Biochemist: What is the target, and where does the binder sit?

Structural biologist: It is PSF1, a subunit of the GINS DNA replication complex, from a percomorph fish. The binder, a nanobody, sits on a mostly helical surface. All structures and outcomes here are computed predictions, untested by experiment.

Biochemist: Here are the sequences, each numbered sequentially rather than by an antibody scheme.

Target: MFCEKAVELIRELHRMSDGQLPAFNEDGLRQVLQEMEALYEQNQSDVNEAKAAGRSELIPSIKLRHCCLLRNQRCITAYLYDRLLRIRALRWEYGSVLPANVRFHMNAEELQWFGQYKKSLACFMRSLGAGEGLDITQDMKPPKSLYIEVRCLKDHGEFEIDDGTVILLKKNSQHFLPRWKCEQLIRQGVLEHVVS

Starting nanobody: QVQLQESGGGLVQAGGSLRLSCTASGRTDGLNIMGWFRQAPGKDREFVAAIHLFFGFTDNAGSVKGRFTISRDNAKNTVYLQMNSLKPEDTAVYYCAASKRLSVKSEESYAYWGQGTQVTVSS

Predicted structure:
Amino acid sequence: MFCEKAVELIRELHRMSDGQLPAFNEDGLRQVLQEMEALYEQNQSDVNEAKAAGRSELIPSIKLRHCCLLRNQRCITAYLYDRLLRIRALRWEYGSVLPANVRFHMNAEELQWFGQYKKSLACFMRSLGAGEGLDITQDMKPPKSLYIEVRCLKDHGEFEIDDGTVILLKKNSQHFLPRWKCEQLIRQGVLEHVVS
Amino acid sequence: QVQLQESGGGLVQAGGSLRLSCTASGRTDGLNIMGWFRQAPGKDREFVAAIHLFFGFTDNAGSVKGRFTISRDNAKNTVYLQMNSLKPEDTAVYYCAASKRLSVKSEESYAYWGQGTQVTVSS
Repeated sequence: MFCEKAVELIRELHRMSDGQLPAFNEDGLRQVLQEMEALYEQNQSDVNEAKAAGRSELIPSIKLRHCCLLRNQRCITAYLYDRLLRIRALRWEYGSVLPANVRFHMNAEELQWFGQYKKSLACFMRSLGAGEGLDITQDMKPPKSLYIEVRCLKDHGEFEIDDGTVILLKKNSQHFLPRWKCEQLIRQGVLEHVVS
Repeated sequence: QVQLQESGGGLVQAGGSLRLSCTASGRTDGLNIMGWFRQAPGKDREFVAAIHLFFGFTDNAGSVKGRFTISRDNAKNTVYLQMNSLKPEDTAVYYCAASKRLSVKSEESYAYWGQGTQVTVSS
């Protein structure tokens, strides 16, 4: 039946929670495109015959195939867009470096998009808070401050923040750094948040 | 009215590399697939590689799999064929082809063709 593979692409995605990303289903998408091409060809043939022979009884079938084409198009768009939304959500959960298993599930175009998204997000966040920046990627809770004061507990070496700035993290040094860049290192025991 | 212009052909020694380019111009709206075919003297034209311009799907003929890579630059309306580990058997005129179809099955599915560029691989 028409549109079955397109709907299955959506169901595959919905079977996994929003924090998970299934492997990109290239084969499924190719099958949807093959179905769409077949629908297109048959509609062209029936439109030409309806005009040439005055066969108005073909019109309901033409309309049905047109609706199927539109549904397939919407399903493909939804599949691609929802995957990008999940990748975006994973950036906010895991930071700038996604887990290897997530990256293995992404296609080359999604990886390229993610790189561009990271740069755009960093630029946007840098511009917030009167030029001090605002990290909008934390837990959807209002942040108390975009930058925090941290103390290095261990020598870590060079540390790059999202805008490409590199700082040197030496034991006992203190820095005023973007919160979103510090959270992983705080969890790892490299930095501690200095609270007054 | 789509015009395809190939470039990058020439003479190369066996084991060497070449990169072919094909730029589409004119009424390129709706182009979905671009690819490469080749024709050796006295033989039928054969499929080499194709890429879906929006989705990035690629297909390669078995004879060139692992040696040839097709890629695209949509901002320039250009596709590339990187040919590595070239063999004398790769000597042919290489044709760029394009289609507005969503899926292609064969040579007949491609409506637009370039004039071809000669690739010669010497032993």

How do they meet?

Structural biologist: The nanobody's CDR2 rests Phe55 and Phe57 on a largely hydrophobic patch around the target's Leu29, while CDR3 lies near target Met36 and Glu37.

Biochemist: Is the H52Y+S103L mutant a predicted gain, loss or neutral for binding?

Structural biologist: A gain, making it the best design so far. In CDR2, His52 only grazes target Leu33, whereas tyrosine packs against it. In CDR3, Ser103 touches target Gln34, while leucine lies against Met36, Glu37 and Tyr40. The pose shifts, costing a hydrogen bond and salt bridge to target Arg30. Extra hydrophobic burial probably compensates, though neither substitution can be credited alone.

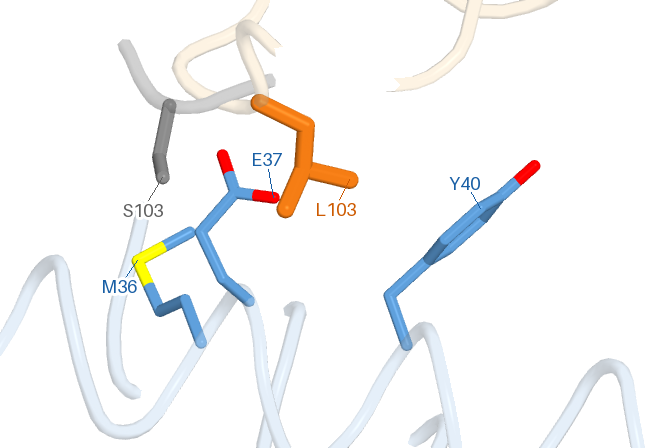
S103L beside target Met36, Glu37 and Tyr40, with the old binder laid onto the new pose (old side chain gray, new orange, target residues blue). Only one of the repeated predictions is pictured each time, with dashes for its possible hydrogen bonds; a bond that most other predictions lack is treated as absent in the text.

Biochemist: True or false: F55Y+L102F binds about as well as the best design so far?

Structural biologist: False; predicted binding is far worse, with no reliable pose. The nanobody's Phe55 normally nestles among target Phe24, Leu29, Leu33 and Leu80, and its Leu102 against Met36, Gln73 and Ile76. Burying a hydroxyl in that first, oily pocket may be costly.

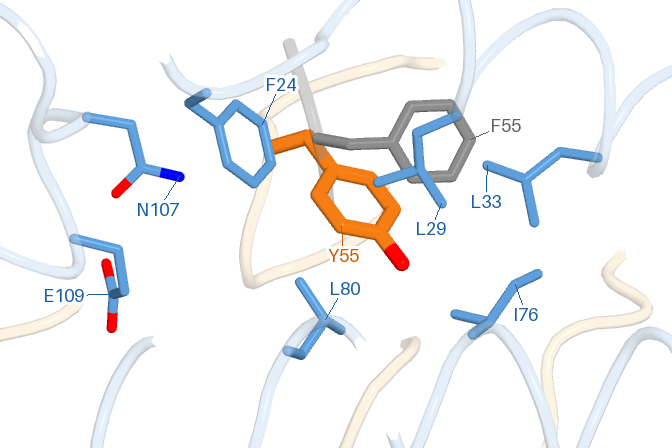
F55Y with target Phe24, Leu29, Leu33 and Leu80.

Biochemist: What is your verdict on Y52F+L102P+L103W?

Structural biologist: Strongly unfavourable; predicted binding collapses and the placement is uncertain. All three original residues pack against the target. Proline could distort CDR3 and tryptophan could crowd target Met36 and Tyr40, but I cannot separate those effects from losing Tyr52's hydroxyl.

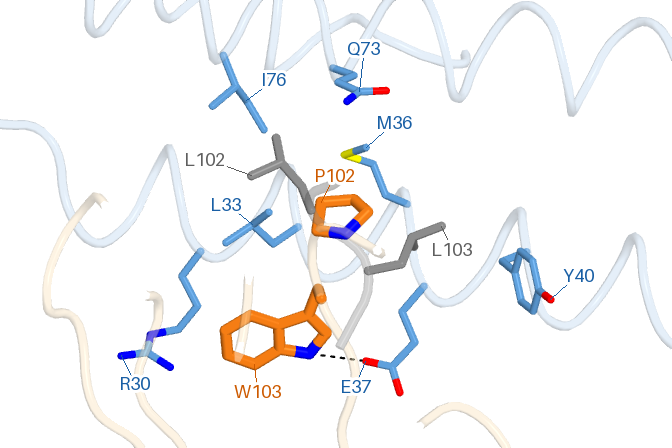
L103W and L102P with target Met36, Tyr40, Gln73 and Ile76.

Biochemist: How would you label F54V+L103A?

Structural biologist: A large predicted loss, without a dependable pose. Phe54 in CDR2 only brushes target Asn107 and Glu109, so the likelier cause is alanine being too short to replace Leu103's packing on target Met36 and Tyr40.

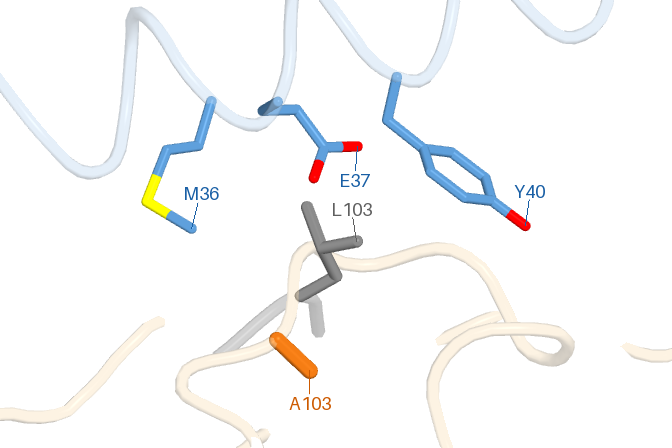
L103A with target Met36, Glu37 and Tyr40.

Biochemist: Suppose I claim F55W+F57L matches the best design so far.

Structural biologist: False; it is predicted to bind worse. Trp55 keeps the phenylalanine's partners and adds target Ile76. However, Leu57 retains only target Glu26 and Arg30, giving up the Leu29 and Leu33 that Phe57 reaches, and the nanobody's Leu102 leaves target Gln73. The ring at 57 seems useful for reaching those leucines.

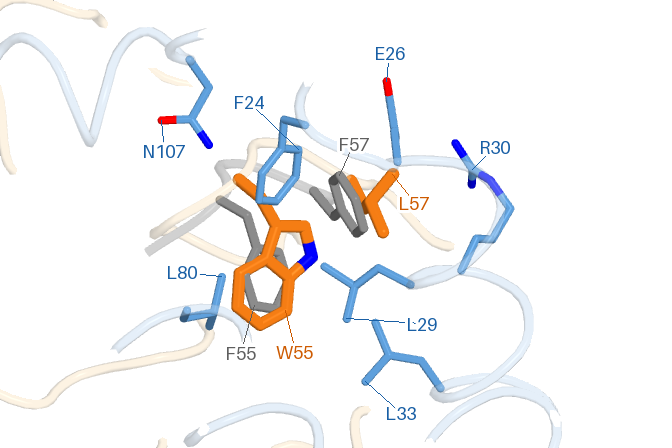
F55W and F57L with target Phe24, Glu26, Leu29, Arg30 and Leu33.

Biochemist: And the verdict on F55M+G56L?

Structural biologist: Very unfavourable in the prediction, with no convincing placement. Methionine swaps Phe55's flat ring for a flexible chain in the hydrophobic pocket. Gly56 scarcely touches target Glu109, but glycine permits tight backbone turns that leucine may strain.

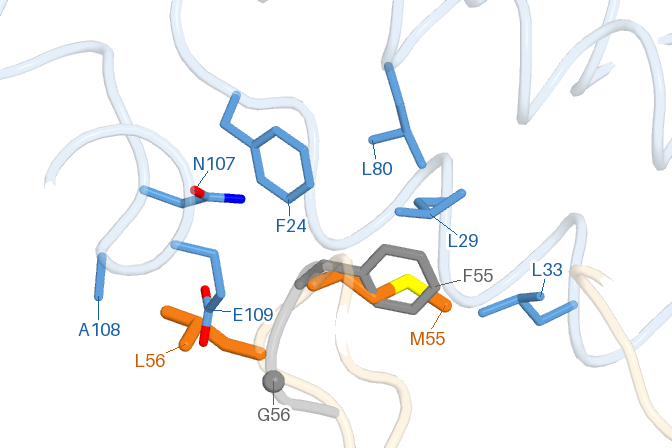
F55M and G56L laid onto the earlier design's pose, with target Phe24, Leu29, Leu80 and Glu109.

Biochemist: Gain, loss or neutral for F54A+L103Q?

Structural biologist: A large predicted loss, and the pose is unresolved. Glutamine puts a polar amide where Leu103 covers target Met36 and Tyr40, plausibly a poor exchange. Phe54 makes little contact, but it shrinks here too, so its share remains unknown.

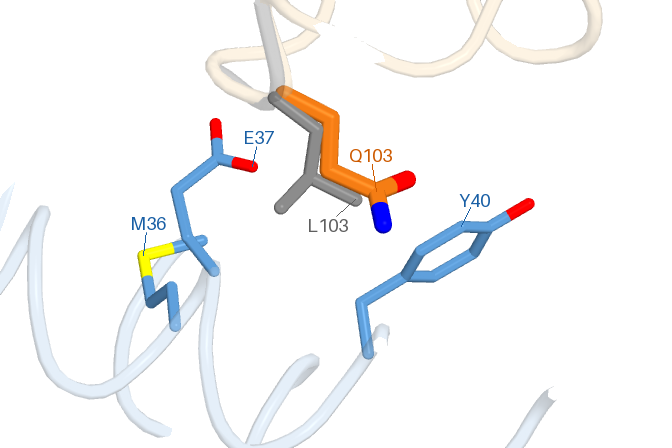
L103Q laid onto the earlier design's pose, with target Met36, Glu37 and Tyr40.

Biochemist: G56S+E108G and the best design so far bind about equally: true or false?

Structural biologist: True, as modelled, so neither substitution is kept. Ser56 hydrogen-bonds to target Glu109, which glycine merely skims, while CDR3 position 108 stays marginal to target Tyr40 either way. Exposed hydrogen bonds often gain little because they replace bonds to water.

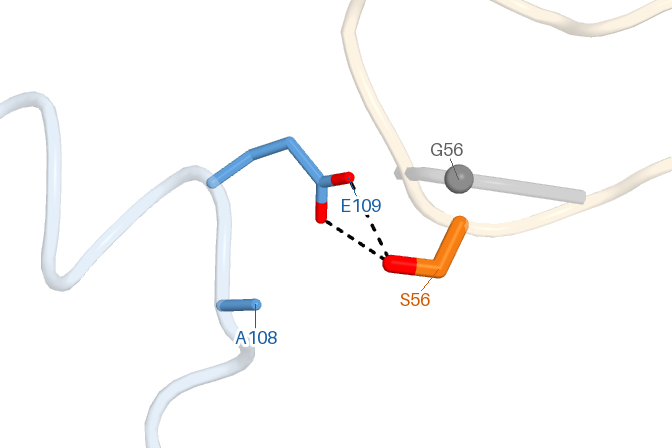
G56S with target Ala108 and Glu109.

Biochemist: What verdict does K105N+S109F get?

Structural biologist: Strongly unfavourable; predicted binding falls and the pose changes. In CDR3, Lys105 lies against target Glu37, whereas asparagine ends up at Gln73. Ser109 grazes target Tyr40, and phenylalanine finds no stable partner. Removing a positive charge beside a glutamate may contribute.

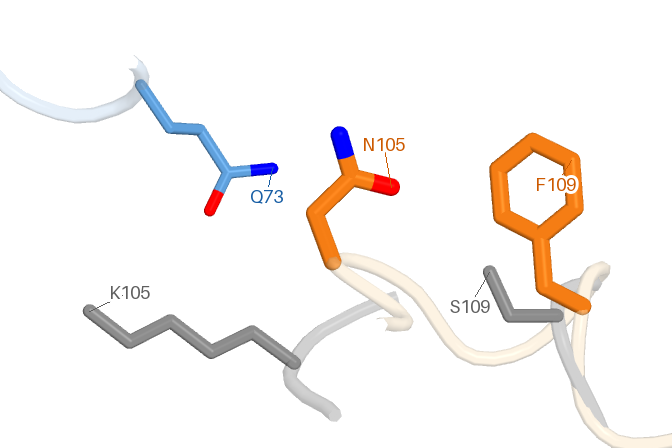
K105N and S109F with target Gln73, the old binder laid onto the new pose.

Biochemist: Which label fits L102F+S106V?

Structural biologist: A predicted gain, and now the best design so far. Phe102 keeps the leucine's contacts with target Gln73 and Ile76 and trades Met36 for Leu33. Val106, like serine, rests on target Tyr40, but offers a nonpolar surface. These changes apparently outweigh drawbacks at target Glu37, which loses contacts with the nanobody's Val104 and Lys105 and has its like-charged Asp59 nearby. The result also points to F55Y as the problem in F55Y+L102F.

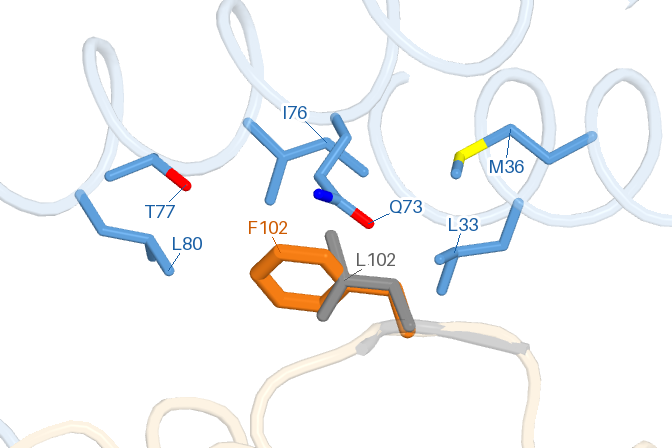
L102F with target Leu33, Met36, Gln73 and Ile76.

Biochemist: Is it true that Y52W+K105Q binds about like that design?

Structural biologist: No, it is predicted to be far worse, with no trustworthy pose. Tryptophan may be too bulky where Tyr52 meets target Leu33. Lys105 has no steady contact in this background, though losing its charge could still matter.

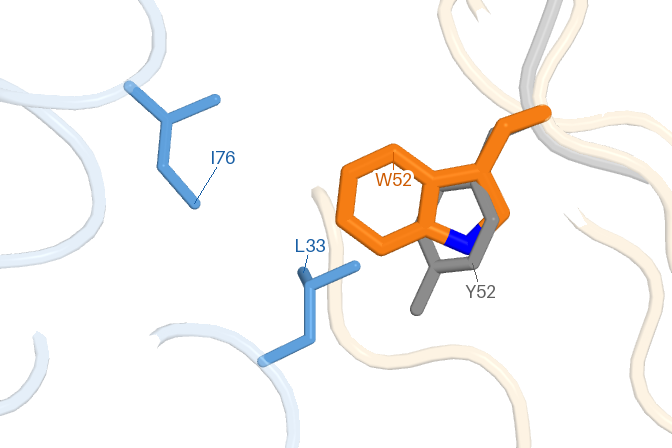
Y52W laid onto the earlier design's pose, with target Leu33 and Ile76.

Biochemist: How do you judge G56V+F102W?

Structural biologist: Very unfavourable for predicted binding. Trp102 keeps the phenylalanine's partners and adds target Leu80, but Val56 loses the backbone hydrogen bond that Gly56 now makes to target Glu109. Branched valine may not suit that turn, although tryptophan could also fit poorly despite touching more.

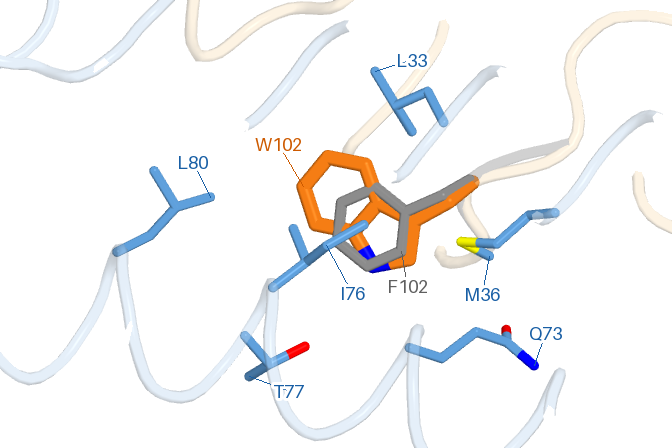
F102W with target Leu33, Gln73, Ile76 and Leu80.

Biochemist: Is R101A+V106I a gain, a loss or neutral?

Structural biologist: Neutral in the prediction, so it is set aside. In CDR3, arginine and alanine both barely reach target Gln73, and isoleucine covers target Tyr40 as valine does. Around target Glu37, the nanobody's Lys105 gains a salt bridge and Asp59 moves away, while Leu103 loses contact, without evident net benefit.

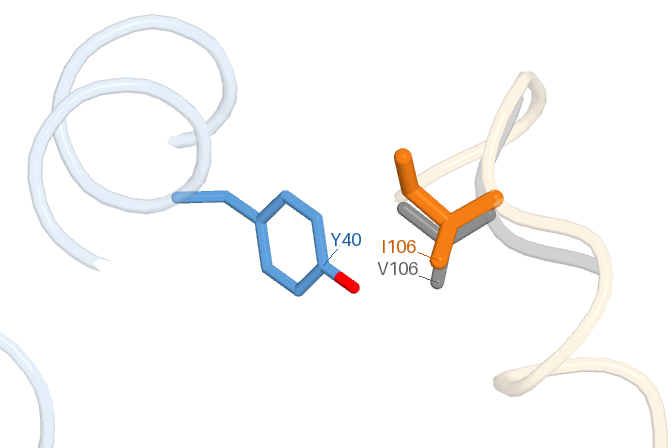
V106I with target Tyr40.

Biochemist: True or false: F54W+R101T+V104S ties with the best design so far?

Structural biologist: False; it is predicted to bind better and takes over that role. Trp54 keeps the phenylalanine's backbone hydrogen bond to target Asn107 and additionally packs against Leu84 and Trp113. Positions 101 and 104 make little or no contact before or after. The nanobody's Phe102 also reaches target Leu80, and Lys105 forms a salt bridge with Glu37. The larger indole covering fresh hydrophobic surface is my leading explanation, though it is not isolated.

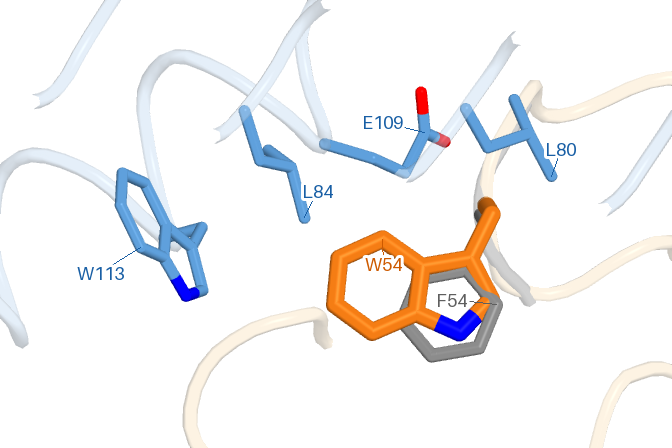
F54W with target Leu80, Leu84, Glu109 and Trp113.

Biochemist: Your verdict on G56L+F102A?

Structural biologist: Strongly unfavourable; the prediction finds no secure pose. Alanine cannot fill the space Phe102 occupies among target Leu33, Met36, Gln73, Ile76 and Leu80. Leucine may also disturb Gly56's backbone bond to target Glu109.

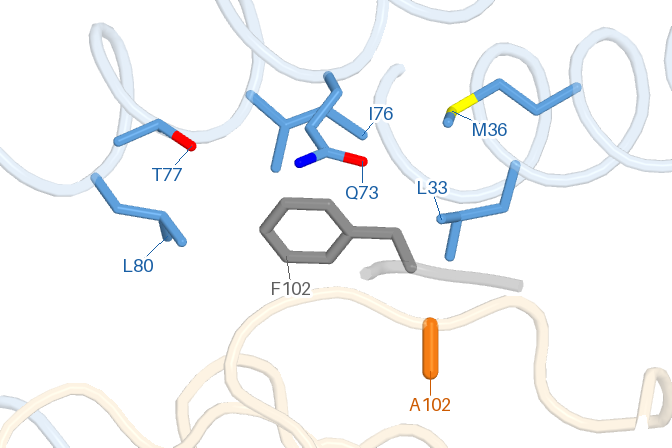
F102A laid onto the earlier design's pose, with target Leu33, Met36, Ile76 and Leu80.

Biochemist: What label goes on Y52M+F55Y?

Structural biologist: A large predicted loss. Met52 touches target Leu29 instead of the tyrosine's partner, Leu33. Tyr55 keeps target Phe24 but abandons the three leucines for Asn107, consistent with a hydroxyl being unwelcome in that pocket. The nanobody's Trp54 also loses target Asn107 and Trp113, and Lys105 its salt bridge.

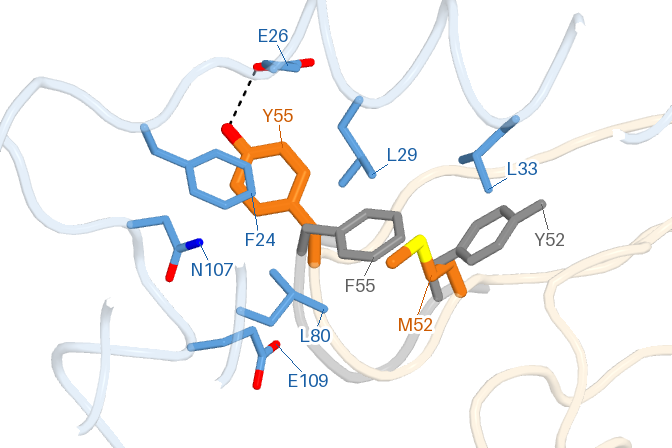
F55Y and Y52M with target Phe24, Leu29, Leu33, Leu80 and Asn107.

Biochemist: I claim L53I+E108Y binds about as well as the best design so far.

Structural biologist: True by prediction, and it is not carried forward. Either side chain at CDR2 position 53 only skims target Glu109, and Tyr108 gives up the glutamate's faint contact with target Tyr40. Both positions appear peripheral.

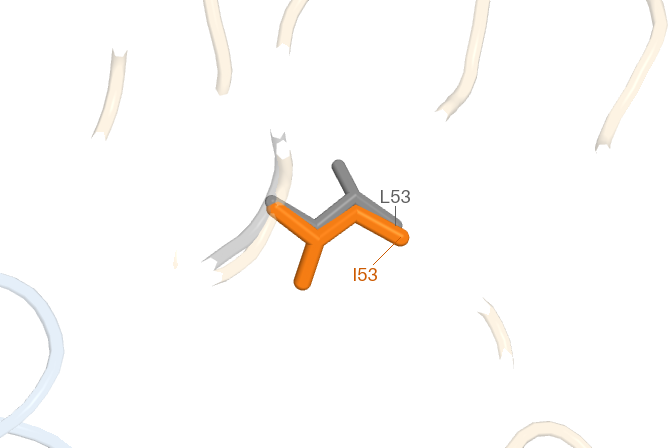
L53I, with no target residue close enough to be drawn.

Biochemist: What is the verdict on K105G+V106L?

Structural biologist: Very unfavourable; predicted binding drops sharply. Glycine removes Lys105's packing and salt bridge with target Glu37 and may loosen CDR3. Leu106 still rests on target Tyr40, as valine does, so the missing lysine is the likelier cause.

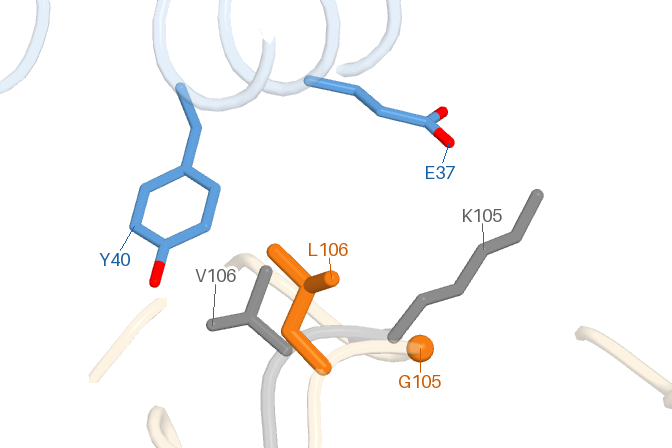
V106L and K105G with target Glu37 and Tyr40.

Biochemist: Which design is best overall?

Structural biologist: The one carrying H52Y+F54W+R101T+L102F+S103L+V104S+S106V. It is predicted to bind far better than the start, with a confidently modelled interface.

Final nanobody: QVQLQESGGGLVQAGGSLRLSCTASGRTDGLNIMGWFRQAPGKDREFVAAIYLWFGFTDNAGSVKGRFTISRDNAKNTVYLQMNSLKPEDTAVYYCAASKTFLSKVEESYAYWGQGTQVTVSS

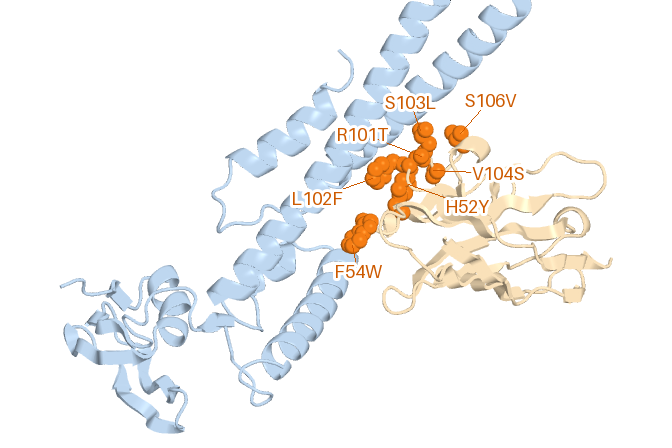
The whole final complex, with the target pale blue, the binder pale orange and side chains differing from the start as orange spheres.

Biochemist: So what does this target want from a binder?

Structural biologist: The predictions favor broad hydrophobic coverage. In CDR2, that means phenylalanines at 55 and 57 over the patch around target Leu29 and Leu33, tyrosine at 52 against Leu33, and tryptophan at 54 reaching Leu84 and Trp113. Position 56 should stay small, glycine or perhaps serine, to hydrogen-bond with target Glu109.

In CDR3, they favor phenylalanine at 102 between target Leu33 and Ile76, leucine at 103 on Met36 and Tyr40, valine or isoleucine at 106 on Tyr40, and lysine at 105 opposite Glu37. Nanobody positions 53, 101 and 108 look tolerant.

Because the substitutions come in groups, individual preferences remain inferences. With that caution, the predictions argue against a hydroxyl at 55, bulky or branched residues at 56, shrinking the side chains at 57, 102 or 103, and removing the charge at 105.